Q: The target is the cell division inhibitor SulA from Gammaproteobacteria: MSQVDQAAGLRRWAETQAPPRQAATTGSPSRVLVTLGLPRGAEADVTPVGEALMRWHEQGQRWVGDPATWRIVALSVNSPHFSTLASQQTRWALWVGDDPDGFRRGYAILKRMVQQGGPRRLLLVHPTLPSRAGLLDNLQQAAALFLGVQLLVIAPPKSRRACP

The starting minibinder is: MTAEEFEKKFLIFLYFLEFNRENFTKEDIRILKRYLRKVVKGMSKEQREEYRRLVLEKLKKYVSPEDYEEFKKILD

Modelled complex:
Amino acid sequence: MSQVDQAAGLRRWAETQAPPRQAATTGSPSRVLVTLGLPRGAEADVTPVGEALMRWHEQGQRWVGDPATWRIVALSVNSPHFSTLASQQTRWALWVGDDPDGFRRGYAILKRMVQQGGPRRLLLVHPTLPSRAGLLDNLQQAAALFLGVQLLVIAPPKSRRACP
Amino acid sequence: MTAEEFEKKFLIFLYFLEFNRENFTKEDIRILKRYLRKVVKGMSKEQREEYRRLVLEKLKKYVSPEDYEEFKKILD
Repeated sequence: MSQVDQAAGLRRWAETQAPPRQAATTGSPSRVLVTLGLPRGAEADVTPVGEALMRWHEQGQRWVGDPATWRIVALSVNSPHFSTLASQQTRWALWVGDDPDGFRRGYAILKRMVQQGGPRRLLLVHPTLPSRAGLLDNLQQAAALFLGVQLLVIAPPKSRRACP
Repeated sequence: MTAEEFEKKFLIFLYFLEFNRENFTKEDIRILKRYLRKVVKGMSKEQREEYRRLVLEKLKKYVSPEDYEEFKKILD
């Protein structure tokens, strides 16, 4: 099946993300989150992204809402569908794993994204990184300074001085 | 600039080198020159001399001799 057929289907799906006029069915509205940087690109397991959204929800991040309402779409930055999705979708994320090369790979993905006219604001999504919080800030600043990309980084909760 | 800002500007420079080590293009060189010109304007003379030393030490491995000489001038 051709790449054009996939792009047409993705565009049609993106157009259905407008809120439903009625809550008459269980097909509740979903917010699309196009996620770059997952292993295996478009074939990626998106479970880690859903787990990150759940974690933020449980930590009180109100903007997440019900995590089940997110429709997570894995995409390789090298996908032939990239430009079409970039013209249609407004909510984007970059996954950065906890492996030693994750931040370098994340930067390379953003660099490729910019060359193709991708979004200039993305949510940064990652597993729990207890010893690497400063690296998230450094990636955020490098993306802004060198690529003109604003990464939205969710601050970890205060673990030892949390107010009861 | 404060000591914390200085350290941060050097760390960001190091991350730029690391992030681009496998695909260091002429555009990357241009971007880095622009960054370094901006960063040194916010430094005292003493900070600039230290930053120059640290940056040039690292750059030697990543750029051509011709580009290295240009960076030396920018950091002067």

All structures and binding outcomes here are predictions, with no measurements behind them.

If D28T goes into the binder, is the complex predicted to be more or less stable?

A: Less stable. Binder D28, on helix 2, forms a salt bridge with target K111. Threonine has no charge to offer that lysine, which may explain the loss, though the variant has no reliable bound structure to check. The starting sequence remains the working design.

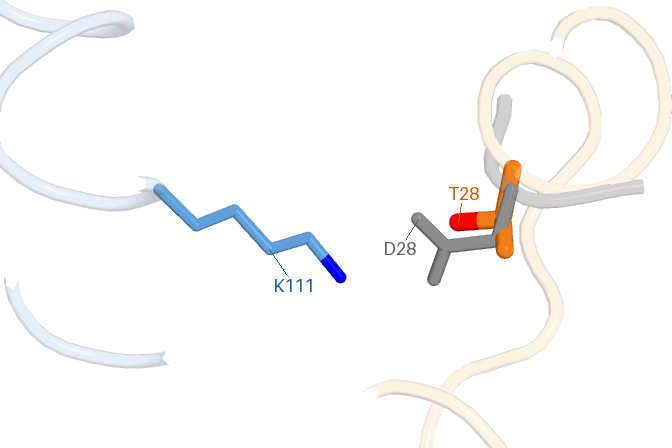
D28T is overlaid on the earlier pose near target K111, with the old side chain gray, the new one orange and target residues blue. Here and below, any dashes link polar atoms that lie close in one sampled model; the text follows the consensus of the predictions, so the two can differ.

Q: Is K8N+N20D expected to outperform the working design at binding?

A: No, it underperforms. On binder helix 1, K8 makes a salt bridge with target D137 and a hydrogen bond to target N138, while binder N20 hydrogen-bonds to target K111. The mutations remove a positive charge and add a negative one. The variant's placement is uncertain, and neither change can be blamed alone.

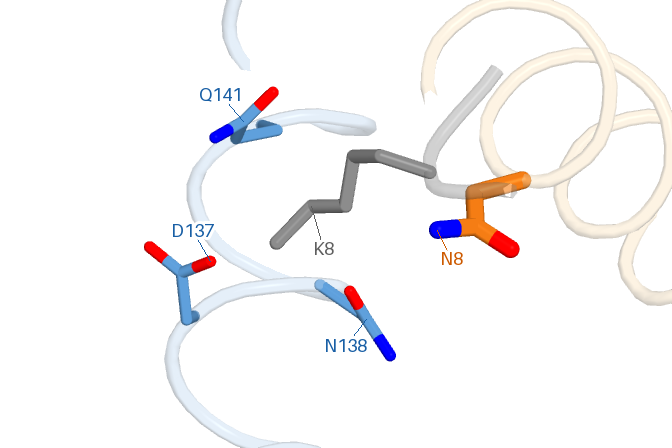
K8N is overlaid on the earlier pose beside target D137, N138 and Q141.

Q: What is the predicted binding consequence of F19K+R21D?

A: Decline. Binder F19, on helix 1, nestles among target F103, R104, Y107, L139 and A142, while binder R21, in the loop, lies near the similarly charged target R104. Putting lysine in a largely nonpolar site plausibly costs more than aspartate gains by easing repulsion, but there is no dependable pose to confirm it.

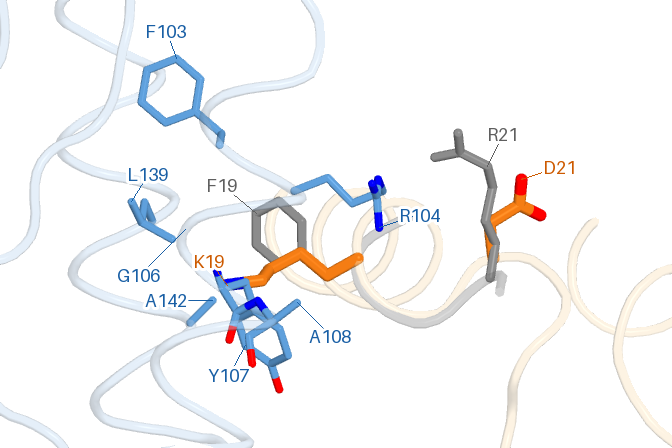
F19K+R21D is overlaid on the earlier pose among target residues including F103, R104, Y107, L139 and A142.

Q: Up, down or flat: modelled binding after F16Y?

A: Down. Binder F16, on helix 1, rests against target F146. Tyrosine adds only a hydroxyl, yet the binder can no longer be placed with confidence. That suggests the site lacks either room or a hydrogen-bonding partner for the polar tip.

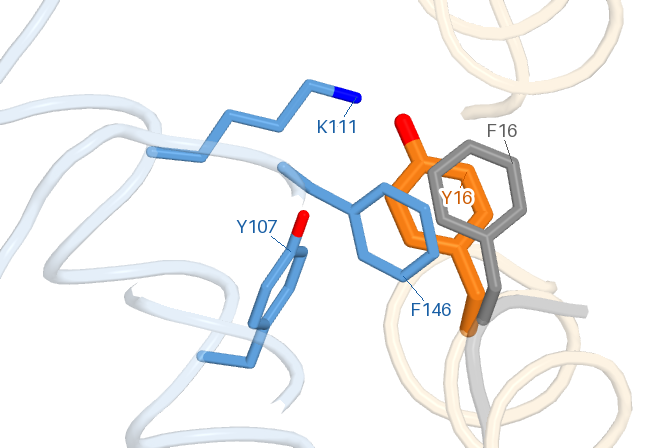
F16Y is shown with target Y107, K111 and F146.

Q: With Y35F in the binder, is the computed complex more or less stable?

A: About equally stable. On binder helix 2, either ring lies against target L145 and F146, so the hydroxyl seems dispensable here. Binder R21 also gains a contact with target R104, with no clear benefit. The mutation is not carried forward.

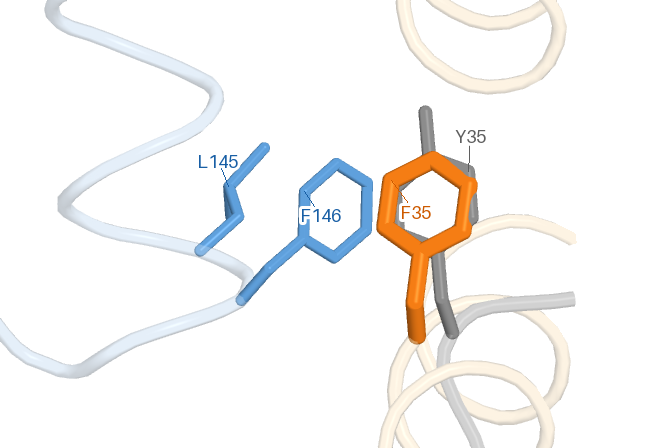
Y35F is shown with target L145 and F146.

Q: Does I31Y+Y35I beat the working design in predicted binding?

A: No, it does worse. On binder helix 2, I31 touches target F146, and Y35 covers target L145 and F146. Swapping the branched side chain and the ring leaves the binding mode unresolved. Since the composition is unchanged, the shape at one or both positions probably matters.

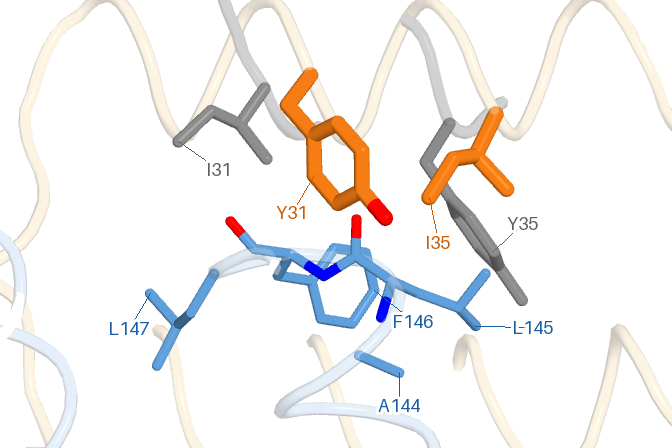
I31Y+Y35I is overlaid on the earlier pose near target A144, L145, F146 and L147.

Q: What verdict describes the expected effect of F16V+Y35E on binding?

A: Decline. The rings of binder F16 and Y35 both meet target F146. Valine offers less surface, and glutamate brings a charge to the nonpolar patch at target L145 and F146. Either could hurt, and the new contacts cannot be reliably assigned.

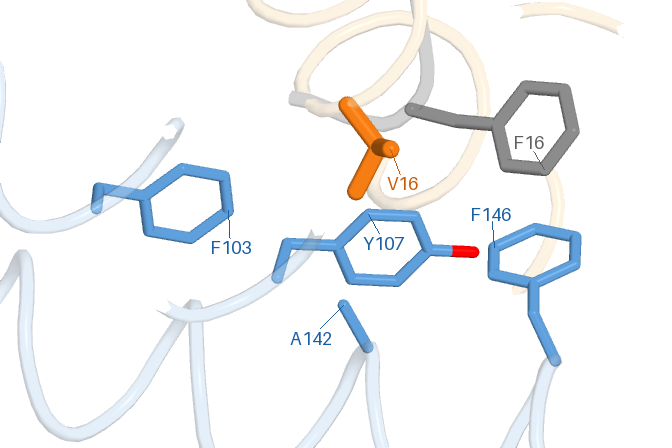
F16V is shown with target F103, Y107, A142 and F146.

Q: Is predicted binding up, down or flat after F16D+F19L?

A: Down. Aspartate replaces the binder ring next to target F146, and leucine replaces the one reaching target F103, Y107 and their neighbors. Burying a carboxylate is generally costly, but no trustworthy pose emerges, and this round cannot separate the two mutations.

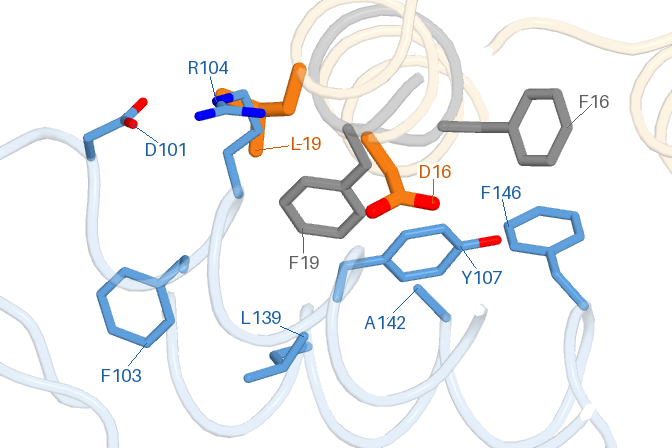
F16D+F19L is overlaid on the earlier pose among target residues including F103, R104, Y107 and F146.

Q: If the binder takes E22D, is the modelled complex more or less stable?

A: About equally stable. Binder E22, in the loop, forms a salt bridge with target R104, and the shorter aspartate keeps it. Binder R21 also comes to rest against that arginine. Either acid appears able to reach, and the working design keeps E22.

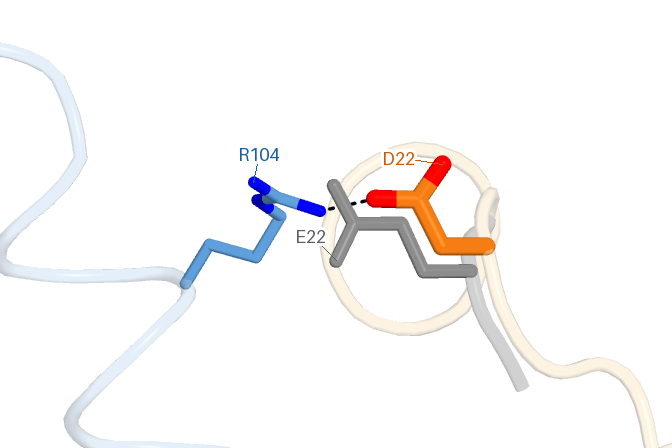
E22D is shown with target R104.

Q: Is I12Y+N20S predicted to bind better than the working design?

A: No, worse. Binder I12, on helix 1, sits against target N138 and F146, and binder N20 hydrogen-bonds to target K111. Tyrosine might crowd the first site, or serine might fall short of the lysine. With the variant's position in doubt, both remain guesses.

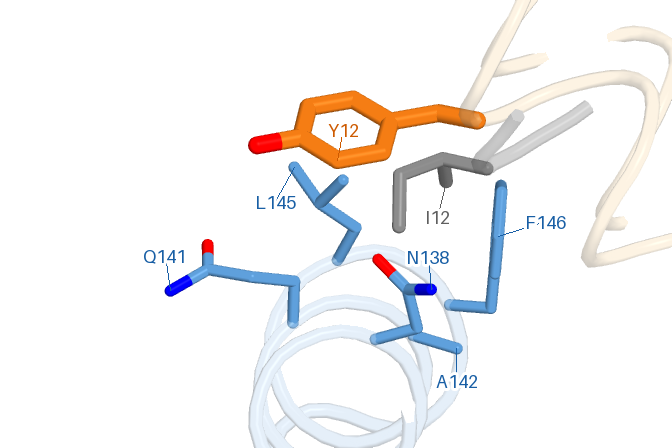
I12Y is shown with target N138, Q141, A142, L145 and F146.

Q: What does D28N+Y35S mean for computed binding?

A: Decline. Asparagine removes the charge that binder D28 pairs with target K111, and serine removes the binder ring lying on target L145 and F146. No convincing bound arrangement remains. Helix 2 may lose both kinds of grip, though the share due to each is unknown.

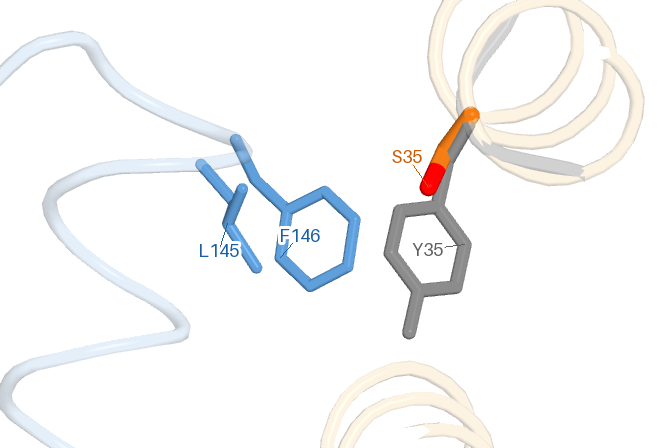
Y35S is overlaid on the earlier pose beside target L145 and F146.

Q: Up, down or flat: expected binding after N20Q+N23D?

A: Down. Binder N20 hydrogen-bonds to target K111, which binder N23 only grazes from the loop. Glutamine's extra length could misplace the amide, and aspartate could disturb the loop despite its attraction to lysine. The modelled complex is too uncertain to settle the cause.

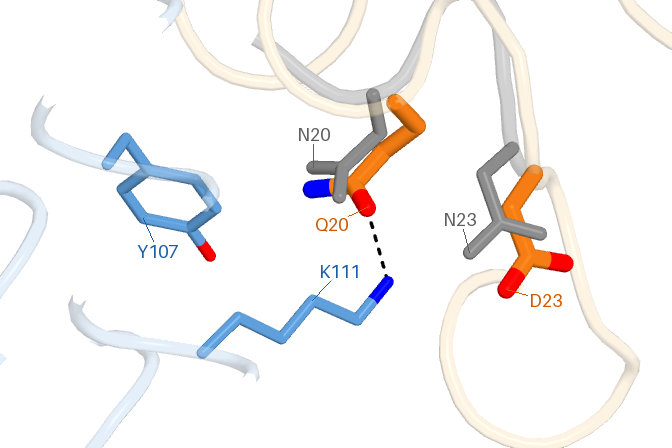
N20Q+N23D is shown with target Y107 and K111.

Q: Would N20W+Y35I make the predicted complex more or less stable?

A: Less stable. A bulky tryptophan replaces the small binder amide bonded to target K111, while isoleucine replaces the ring against target L145 and F146. Crowding and lost surface are both plausible, but there is no firm pose to inspect. The working design is still the starting sequence.

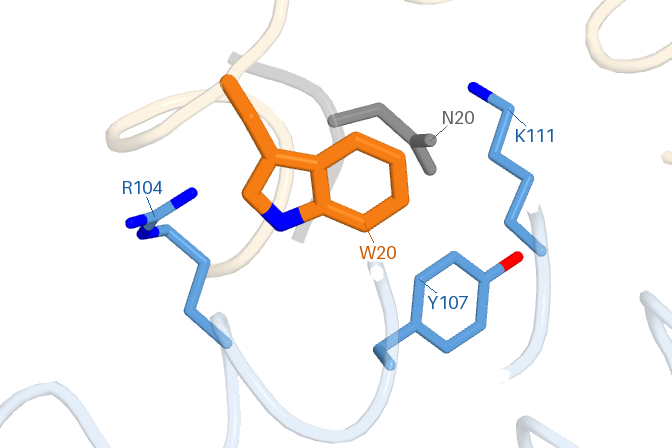
N20W is overlaid on the earlier pose near target R104, Y107 and K111.

Q: Does I12Q outperform the working design in modelled binding?

A: Yes, it outperforms. Where binder I12 touches target N138 and F146, glutamine hydrogen-bonds to target Q141 and leans on target L145. It may suit this partly polar spot because its amide can bond while its carbon stem covers the leucine.

Elsewhere, binder F19 gains contact with target N138, while binder K8 loses its salt bridge to target D137 and its hydrogen bond to target N138, so those links appear dispensable in this variant. I12Q joins the working design.

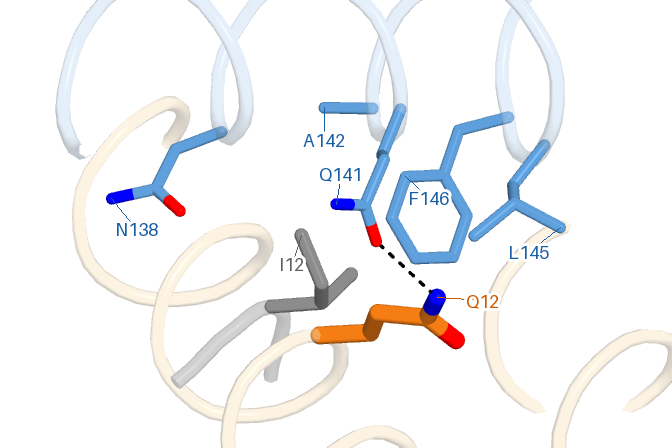
I12Q is shown with target N138, Q141, A142, L145 and F146.

Q: What is the predicted effect on binding of adding Y15L?

A: None. In the working design, binder Y15 on helix 1 both touches and hydrogen-bonds to target N138. Leucine keeps the contact without the bond. Meanwhile, a backbone hydrogen bond appears between binder E18 and target R104, and binder N20 gains a hydrogen bond to target Y107. These may compensate, or the lost bond may matter little. The working design keeps Y15.

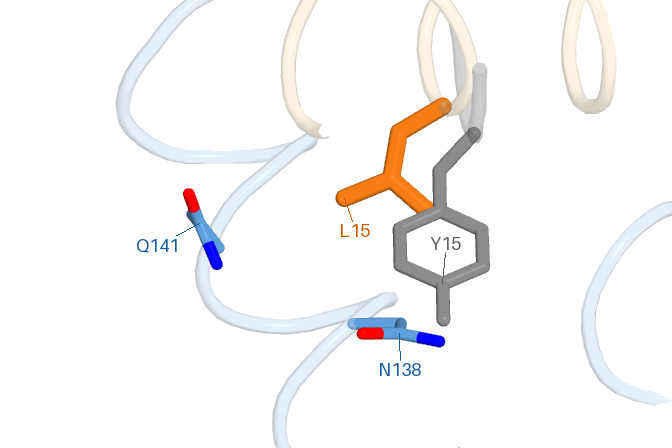
Y15L is shown with target N138 and Q141.

Q: Does computed binding go up, go down or stay flat after F19L+I29V?

A: Up, by a large margin. Binder F19 contacts target F103, R104, Y107, N138, L139 and A142, whereas leucine rests only on Y107. Binder position 29, on helix 2, has no consistent contact with the target before or after. Binder Y15 gains contact with target A142 and loses its hydrogen bond to target N138.

These contacts do not readily explain the gain. Leucine might let helix 1 settle more comfortably, or valine might adjust the binder's own packing, and neither is tested alone. Both mutations enter the working design.

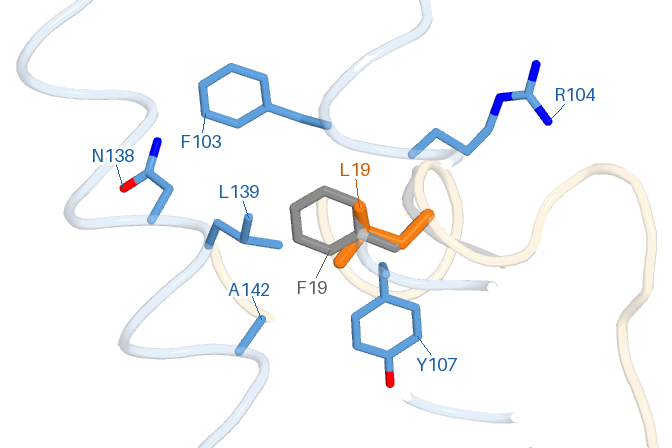
F19L is shown with target F103, R104, Y107, N138, L139 and A142.

Q: If F16V goes into this binder, is the complex expected to be more or less stable?

A: Far less stable. Valine at binder position 16 still touches target F146, but probably cannot match the broad surface of a ring. Binder E22 also loses its salt bridge with target R104, while binder Y15 gains contact with target L139. Here F16V is the only change, so the loss traces to it, and F16 stays.

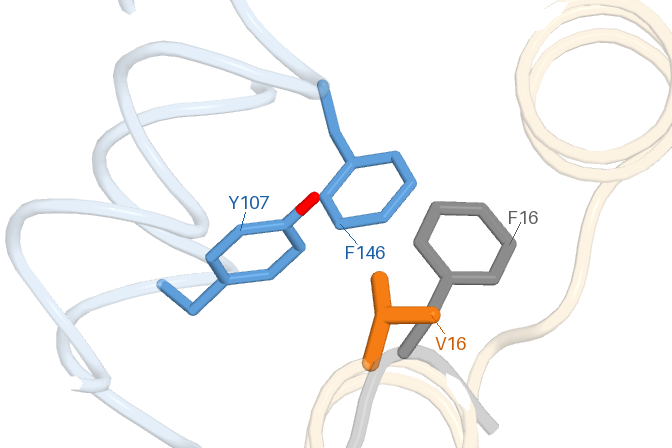
F16V is shown with target Y107 and F146.

Q: Which design comes out best overall?

A: The one carrying I12Q+F19L+I29V, which has a confidently modelled interface and is predicted to bind far better than the start. Its sequence is: MTAEEFEKKFLQFLYFLELNRENFTKEDVRILKRYLRKVVKGMSKEQREEYRRLVLEKLKKYVSPEDYEEFKKILD

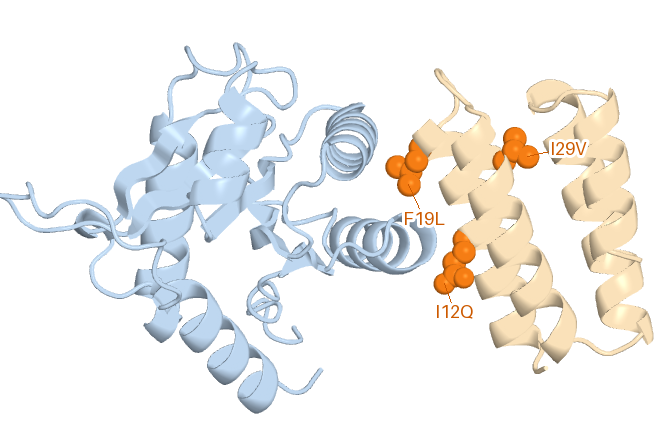
The whole final complex is shown with the target pale blue, the binder pale orange and the side chains changed by I12Q+F19L+I29V as orange spheres.

Q: What does this target want from a binder?

A: The predictions favor nonpolar cover for target F146, supplied by binder F16, I31 and Y35. Phenylalanine at 16 has the clearest support, since tyrosine and valine each do worse as single changes. Position 35 accepts tyrosine or phenylalanine, while every variant without a ring there fares worse, though always alongside another mutation.

Along binder helix 1, they favor glutamine at 12 beside target L145, and either tyrosine or leucine at 15 against target N138. Binder L19, against target Y107, is favored together with binder V29.

They also favor keeping partners for the target's positive charges: binder N20 and D28 for target K111, and either acid at binder position 22 for target R104. Threonine at binder position 28 is best avoided. On the weaker evidence of paired mutations, so are replacing binder N20 and putting a charge at binder position 16, 19 or 35.